The target was the cell envelope integrity TolA C-terminal domain-containing protein of Photobacterium leiognathi, possibly just one domain of it, and the binder was a 126-residue nanobody. All structures and changes in binding described here came from computer prediction, with no laboratory measurement.

Target sequence: MTQYSGVYMRLLREEMGNLSAYLGSECSLNMHLSDKGLVERVEMQSQSKLCRVAFNAIWEIAFFPLPADKQDADKLRDVKLLVSPQ

Starting nanobody: EVQLVESGGGLVQAGDSLRLSCTASGRIFGGNVMAWFRQAPGKEREFVSVISTNYGIADYADSVRGRFSISADSAKNTVYLQMNSLKPEDTAVYYCAVPDPSGSTISLNSAENYHWGQGTQVTVSS

Predicted structure:
């Protein structure tokens, strides 16, 4: 995992807010970004309520930062996100 | 329920410009993303342009890049598509679109899982 995976998860958690209703649940999503960091595609792996919250939050953020290094940026354009409230 | 109303279509000559508008009303899922697609007779709908209104980030299909420009007026819940240097190949019904949250996959550059307006006809004569 790169340091930018942690940034993406922080942005997502900030947008989702309080997840106490979903403790013990898990959601996996695939996210694809343009070369400018614009969310181009999101695919959720399940239809749970947690996944709906995360899916909606990604589209509300709409833009995820990419590092200046092109090699690192290209790796972060196709991202798997795991949301697992404790 | 979301409603999308496109306007500004018409008949123009090759080389002319035309500006389309799309106004959204009702609840808009992820109200930060709005897109334009088009459908020529006998073809599938194809992606034209998308904008993230929060960040002002836009993207375009290669066939229109450099000729079309998308912009937004968030105060009016409206996006615009400025179409310059129009070609007969641009003839199509143009649709405004927003992501449909009921699906499990949304892709901005594909016709999957969008809410659609009714469309506005653009005809470019040679």
């Amino acid at each position: 995992m790169t340091q930018y995976s942690g940034v993406y998860m922080r942005l997502l958690r900030e947008e989702m807010g309080n997840l106490s209703a979903y403790l013990g649940s898990e959601c996996s999503l695939n996210m694809h970004l343009s070369d400018k960091g614009l969310v181009e595609r999101v695919e959720m792996q399940s239809q749970s309520k947690l996944c709906r919250v995360a899916f909606n939050a990604i589209w509300e953020i709409a833009f995820f930062p990419l590092p200046a290094d092109k090699q690192d940026a290209d790796k972060l354009r196709d991202v798997k996100l795991l949301v697992s409230p404790q | 329920e979301v409603q999308l109303v496109e306007s500004g279509g018409g008949l123009v000559q090759a080389g002319d410009s035309l500006r389309l508008s799309c106004t959204a009303s009702g609840r808009i899922f992820g109200g930060n993303v709005m897109a334009w697609f088009r459908q020529a007779p006998g073809k599938e709908r194809e992606f034209v342009s998308v904008i993230s209104t929060n960040y002002g980030i836009a993207d375009y299909a290669d066939s229109v890049r450099g000729r079309f420009s998308i912009s937004a007026d968030s105060a009016k819940n409206t996006v615009y598509l400025q179409m310059n240097s129009l070609k007969p190949e641009d003839t199509a019904v143009y649709y405004c679109a927003v992501p449909d949250p009921s699906g499990s996959t949304i892709s901005l550059n594909s016709a999957e899982n969008y809410h659609w307006g009714q469309g506005t006809q653009v005809t470019v004569s040679s």

Residues are numbered sequentially along each chain, without an antibody numbering scheme. In the starting design, CDR3 ran along a target strand, with Ser104, Ile106 and Leu108 pairing backbone to backbone with the target's Met44, Val42 and Glu40. The backbone of binder residues 101 to 103 hydrogen-bonded to Arg52 on a neighbouring target helix. That helix also presented Phe55 and Trp59, which were covered by the binder's Ile106 and, from CDR1, Phe29. In CDR2, Tyr55 and Ile57 rested on the target's loop residue Phe63.

This design was the first baseline, meaning the best design so far, on which each candidate was built and against which it was compared.

## Candidate 1: positions 29 and 106

Phe29Tyr/Ile106Ala was expected to make little difference to binding, and the baseline stayed. In CDR1, Tyr29 kept the contact with the target's Asn56 but left Phe55 and Trp59. In CDR3, Ala106 still reached both of those rings and paired with the target's Val42. The binder's Pro99 also came against Trp59, which may have made up for some lost packing.

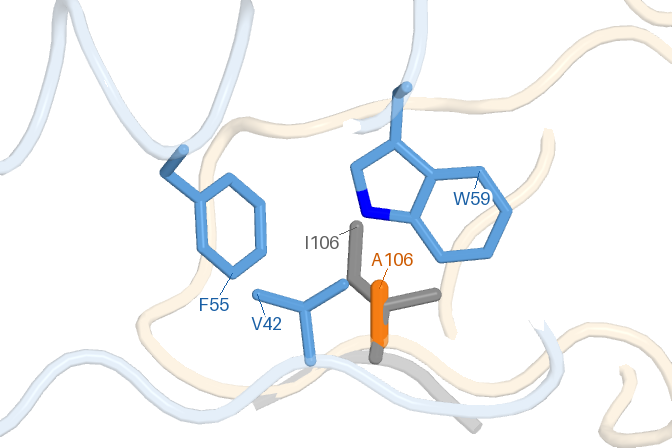
Ile106Ala beside the target's Val42, Phe55 and Trp59, with the old side chain gray, the new one orange and target residues blue. Here and below, any dashes link polar atoms that lie close in one sampled model; the text counts only contacts that most of the models share.

## Candidate 2: position 55

Tyr55Ala left predicted binding about where it was and was not kept. The CDR2 tyrosine had hydrogen-bonded to the backbone of the target's Ile61 and lain against Phe63, whereas alanine only grazed Ile61. Losing the whole ring at no evident cost suggested that the starting design depended little on it.

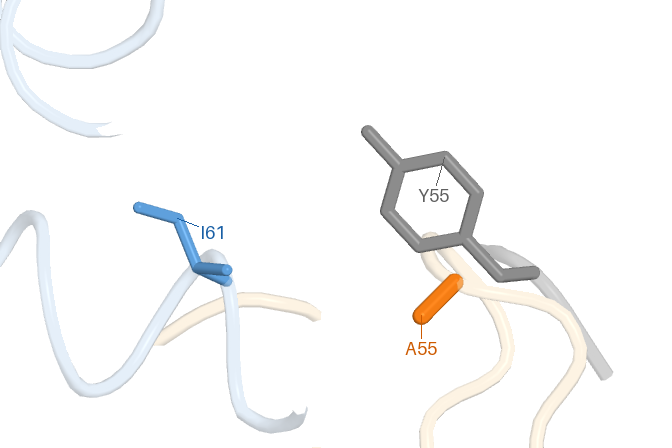
Tyr55Ala near the target's Ile61, with the old binder laid onto the new pose.

## Candidate 3: positions 32 and 55

Asn32Ser/Tyr55Phe was expected neither to help nor to hurt, so the baseline was unchanged. Asn32 in CDR1 had made no stable contact, and serine merely brushed the target's Glu60. Without a hydroxyl, the binder's Phe55 could not hydrogen-bond to the target's Ile61 and leaned on it instead. That bond again appeared dispensable.

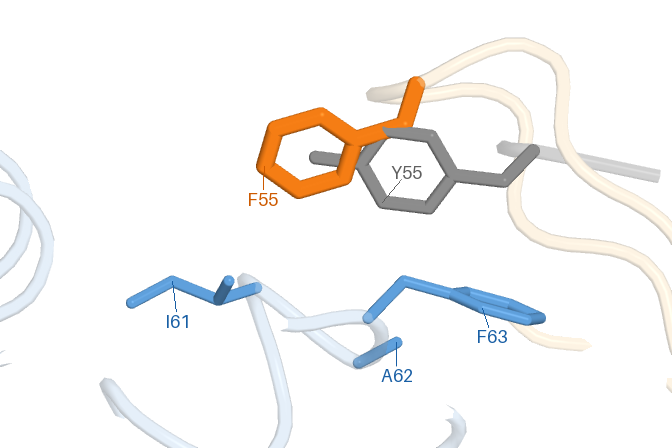
Tyr55Phe with the target's Ile61, Ala62 and Phe63.

## Candidate 4: positions 101 and 107

Pro101Ile/Ser107Asp was expected to help and became the baseline. Ile101 retained the backbone hydrogen bond to the target's Arg52 and added packing on Phe55, Asn56 and Trp59, while the binder's Phe29 withdrew from the latter two. Asp107 lay against the target's Arg41 as serine had, now offering an opposite charge. Both the hydrophobic cover on the helix and the charge match were plausible gains, and their shares could not be separated.

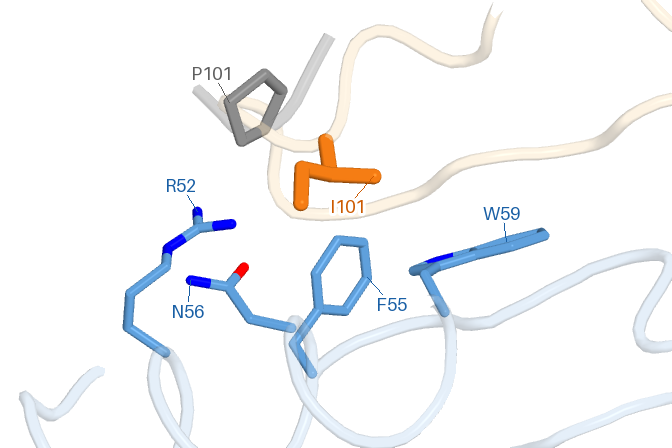
Pro101Ile with the target's Arg52, Phe55, Asn56 and Trp59.

## Candidate 5: positions 102 and 103

Ser102Ile/Gly103Arg was expected to hurt and was discarded. Both original CDR3 residues had hydrogen-bonded through their backbones to the target's Arg52. The edited binder could not be placed with confidence, so its contacts offered no explanation. A positive charge next to Arg52, or added bulk in this stretch, may have been responsible.

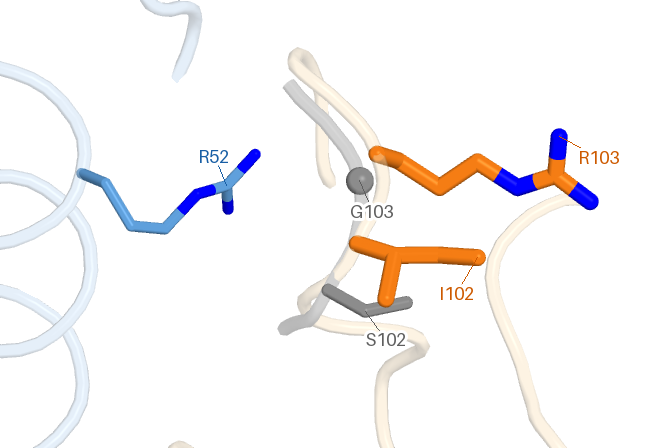
Ser102Ile and Gly103Arg near the target's Arg52.

## Candidate 6: position 106

On its own, Ile106Val was expected to help, and it was carried forward. Valine preserved the backbone pairing with the target's Val42 and the packing on Phe55 and Trp59, while the binder's Ile101 lost touch with Phe55. These contacts did not explain the gain. One possibility was that valine, equally suited to a strand but one carbon smaller, fitted more easily beside the aromatic rings.

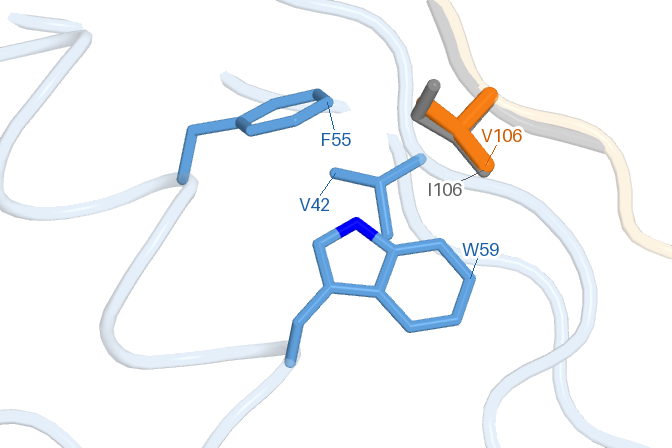
Ile106Val with the target's Val42, Phe55 and Trp59.

## Candidate 7: positions 54 and 104

Asn54Tyr/Ser104Pro was rejected, as it was expected to hurt. In the baseline, Asn54 of CDR2 hydrogen-bonded to the backbone of the target's Glu60, but tyrosine found no lasting partner. Pro104 kept a backbone bond with the target's Met44 while losing the packing against it. Either loss could have mattered, as could proline's rigidity at the end of the paired strand.

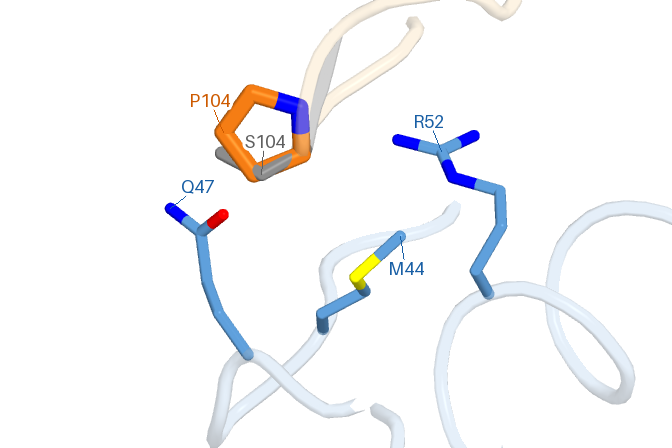
Ser104Pro with the target's Met44, Gln47 and Arg52.

## Candidate 8: positions 52 and 57

With Ser52Thr/Ile57Leu, no real change in binding was expected, and neither edit was retained. The binder's Ser52 had only skimmed the target's Ala62, whereas threonine packed against Leu38. Leu57 sat on the target's Phe63 just as isoleucine had. This part of CDR2 seemed to tolerate modest changes of shape.

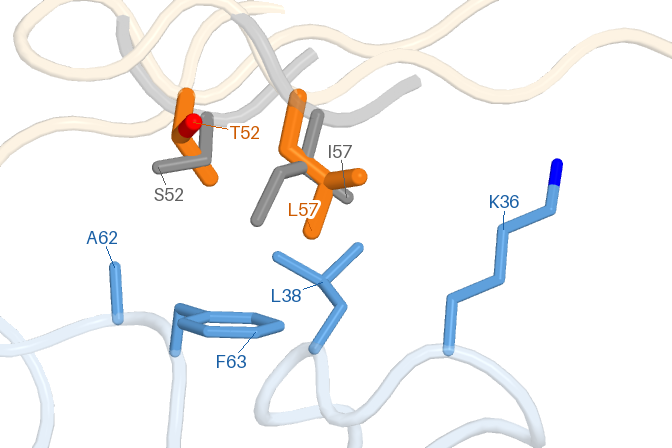
Ser52Thr and Ile57Leu with the target's Lys36, Leu38, Ala62 and Phe63.

## Candidate 9: positions 29 and 104

Phe29Asn/Ser104Met was expected to bind about as well as the baseline, which remained in place. The binder's Phe29 no longer made steady contact by this stage, and asparagine made none either. Met104 held on to the target's Met44 and extended to Ser46 and Gln47. The extra reach brought no evident benefit, perhaps because those polar residues offered little to a hydrophobic side chain.

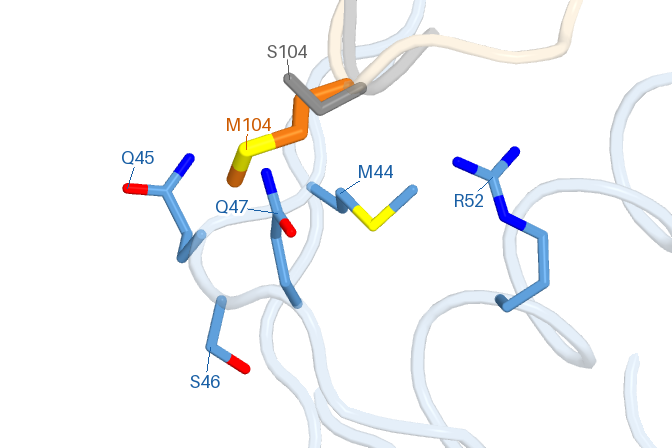
Ser104Met with the target's Met44, Gln45, Ser46, Gln47 and Arg52.

## Candidate 10: positions 59 and 104

Asp59Glu/Ser104Leu was expected to hurt, and the baseline stood. Leu104 touched the same target residues as methionine had. In CDR2, Glu59 gained a hydrogen bond and packing with the target's Ser34 but, like the aspartate before it, lay near the negatively charged Asp35. The binder's Ile57 and Ala58 also picked up contacts with the target's Lys36. The added contacts did not account for the decline, although the longer acid may have felt more repulsion, or branched leucine may have fitted poorly.

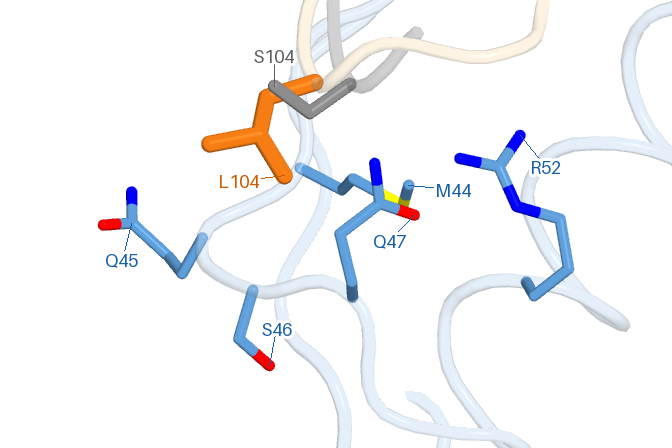
Ser104Leu with the target's Met44, Gln45, Ser46, Gln47 and Arg52.

## Candidate 11: position 52

Ser52Ala was expected to be neutral and was not adopted. Alanine settled against the target's Ala62, which serine had hardly reached, while the binder's Val50 lost contact with the target's Leu38. Serine, threonine and alanine all seemed acceptable here, suggesting that the hydroxyl contributed little.

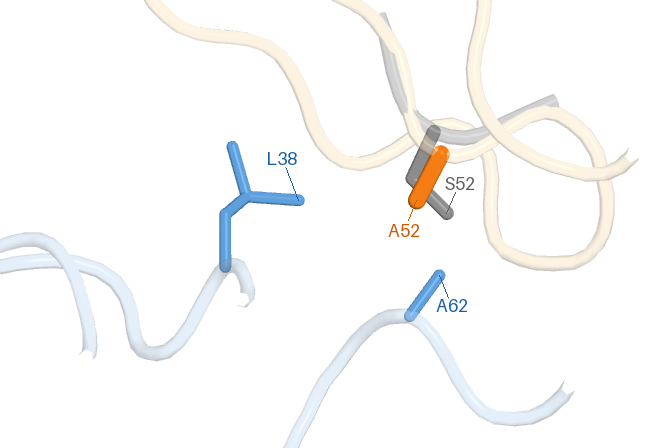
Ser52Ala with the target's Leu38 and Ala62.

## Candidate 12: positions 99 and 109

Pro99Leu/Asn109Tyr was expected to help, and both CDR3 edits entered the baseline. Pro99 had lacked a stable contact, whereas leucine packed on the target's Trp59. Asn109 had only just reached the target's Glu40, while tyrosine lay along it and formed a hydrogen bond. The binder's Leu108 also regained contact with the target's Leu38 as Val50 lost it. Leucine suited the broad tryptophan ring and tyrosine suited the acidic side chain, so either or both could have supplied the gain.

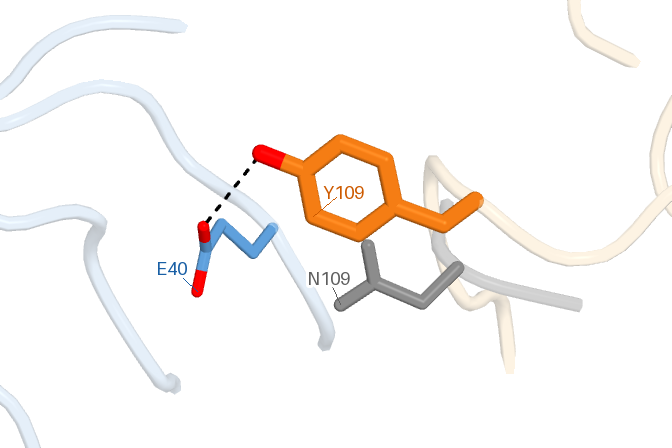
Asn109Tyr with the target's Glu40.

## Candidate 13: positions 103 and 107

Gly103Leu/Asp107Glu was expected to hurt badly and was dropped. Leu103 still made the backbone hydrogen bond to the target's Arg52. Glu107 kept the packing and the salt bridge that Asp107 by then had with the target's Arg41. The unchanged contacts left the large decline unexplained. Leucine's bulk in the loop or glutamate's extra flexibility might have been the cost.

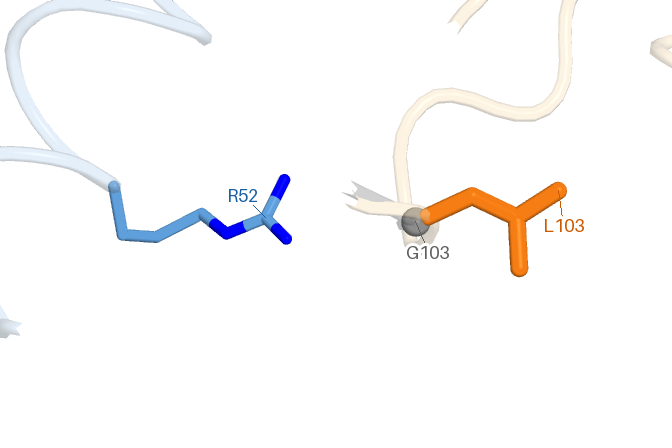
Gly103Leu beside the target's Arg52.

## Candidate 14: positions 99 and 103

Leu99His/Gly103Arg was expected to hurt a great deal, leaving the baseline as it was. His99 stayed on the target's Trp59, though with a more polar side chain. Arg103 lost the backbone bond to the target's Arg52 and made only glancing contact with Met44, Arg52 and Phe55. Arginine at 103 had now appeared in two weaker candidates, consistent with repulsion from Arg52, but each time alongside another edit.

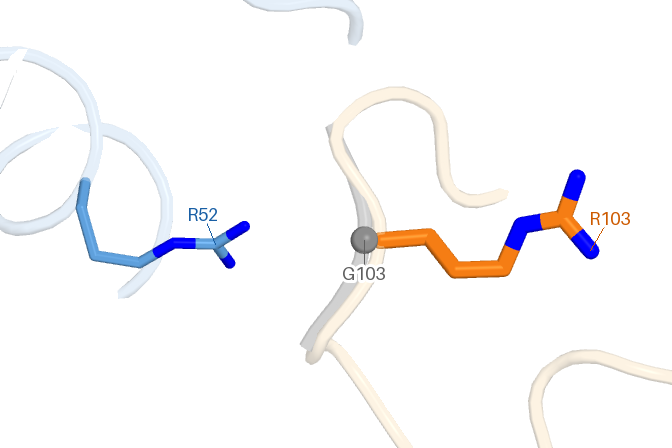
Gly103Arg beside the target's Arg52.

## Candidate 15: positions 102 and 105

Ser102Arg/Thr105Gly was expected to hurt and was not kept. Arg102 preserved the backbone bond to the target's Arg52 but brought a like charge into its vicinity. Thr105 had packed on the target's Glu43, whereas glycine only brushed Val42, Glu43 and Phe55. Threonine favors strand geometry and glycine is very flexible, so a looser paired segment was another possible cause.

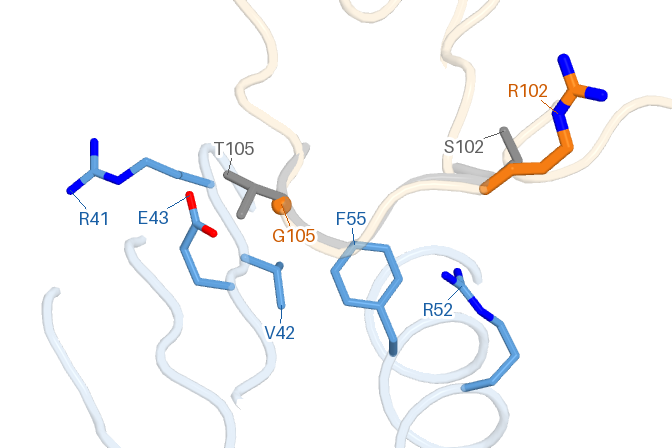
Ser102Arg and Thr105Gly with the target's Arg41, Val42, Glu43, Arg52 and Phe55.

## Candidate 16: position 103

For Gly103Asp, the expected effect on binding was negligible, and the baseline kept its glycine. Aspartate maintained the backbone bond to the target's Arg52 without forming a salt bridge. Glycine was therefore not strictly required. A short acidic side chain may have suited the surroundings of Arg52 better than the larger leucine or arginine.

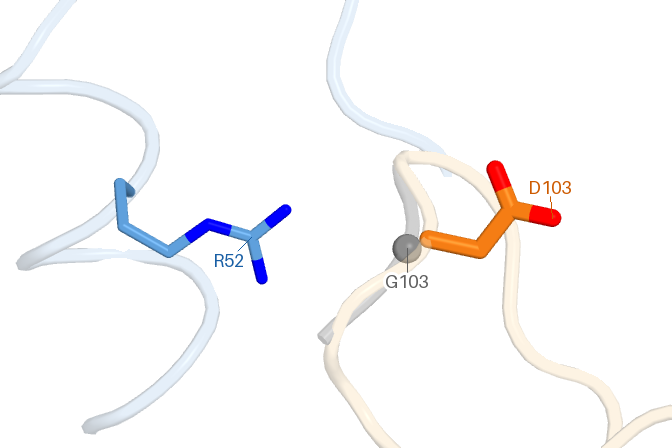
Gly103Asp beside the target's Arg52.

## Candidate 17: positions 101 and 108

Ile101Pro/Leu108Arg was expected to hurt severely and was set aside. The restored proline kept its contacts with the target's Arg52 and Trp59 but gave up Asn56. Arg108 retained the backbone pairing with the target's Glu40 and still lay against Leu38, Glu40 and Trp59. That put a charged group by a largely hydrophobic patch, with no salt bridge to compensate. This mismatch and the reduced helix packing may both have contributed.

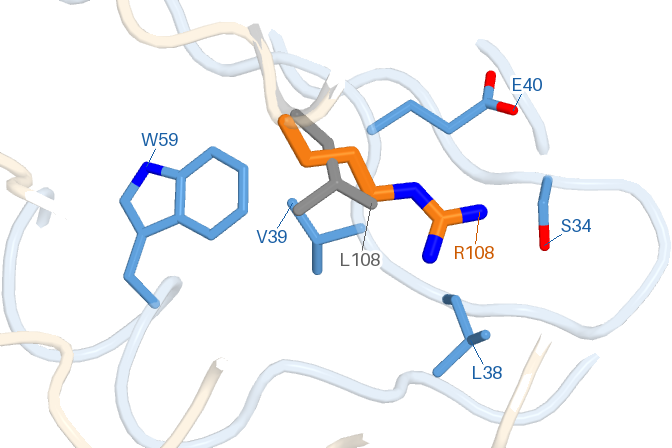
Leu108Arg with the target's Ser34, Leu38, Val39, Glu40 and Trp59.

## Candidate 18: positions 55 and 108

Tyr55Phe/Leu108Ile was expected to help and became the baseline. The binder's ring at 55 moved from the target's Ile61 to Phe63, and Val33 in CDR1 came against the target's Trp59. Ile108 reproduced leucine's contacts with the target's Leu38, Glu40 and Trp59, and its branching near the backbone may have favored strand pairing. Tyr55Phe had been part of a neutral candidate earlier, but with a different partner and baseline, so neither edit could be given sole credit.

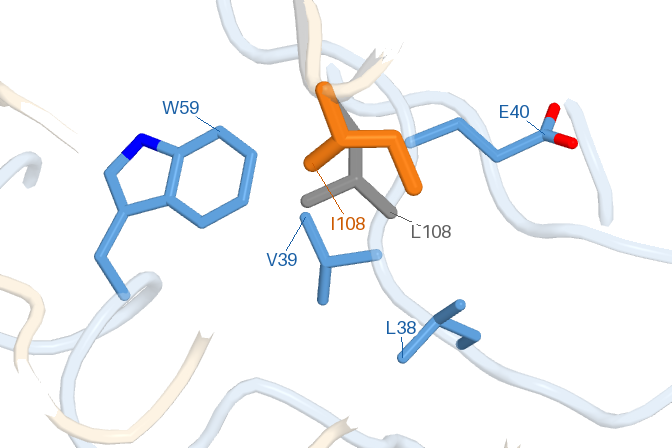
Leu108Ile with the target's Leu38, Val39, Glu40 and Trp59.

## The best design and what the target wants

Candidate 18 was the best design overall, with a confidently modelled interface and far better predicted binding than the start. It carried Tyr55Phe/Pro99Leu/Pro101Ile/Ile106Val/Ser107Asp/Leu108Ile/Asn109Tyr.

Final nanobody: EVQLVESGGGLVQAGDSLRLSCTASGRIFGGNVMAWFRQAPGKEREFVSVISTNFGIADYADSVRGRFSISADSAKNTVYLQMNSLKPEDTAVYYCAVLDISGSTVDIYSAENYHWGQGTQVTVSS

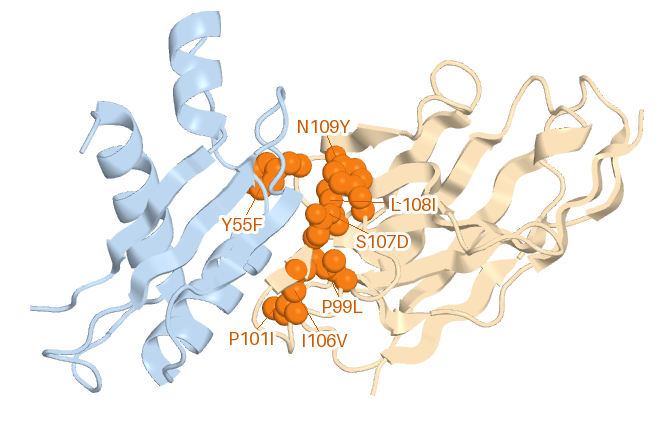
The whole final complex, with the target pale blue, the binder pale orange and the side chains that differ from the start as orange spheres.

The predictions favored a CDR3 that paired with the target's strand, through binder positions 104, 106 and 108, and laid aliphatic side chains around the target's Trp59. The preferred set was Leu99, Ile101, Val106 and Ile108, of which only Val106 was shown to help as a single edit. The alternating positions of the binder's strand suited polar residues: Thr105 against the target's Glu43, Asp107 against Arg41 and Tyr109 against Glu40.

Around the target's Arg52, the predictions favored intact backbone hydrogen bonds from binder residues 101 to 103, with serine at 102 and glycine or aspartate at 103. Serine sufficed at 104. CDR2 supplied Phe55 and Ile57 to cover the target's Phe63, and it tolerated several substitutions at 52, 55 and 57.

The changes to avoid, all inferred from paired edits, were bulky or positive side chains at binder positions 102 and 103, proline at 104, glycine at 105 and a charge at 108. Extra contacts alone, such as those from longer side chains at 104, did not bring better predicted binding.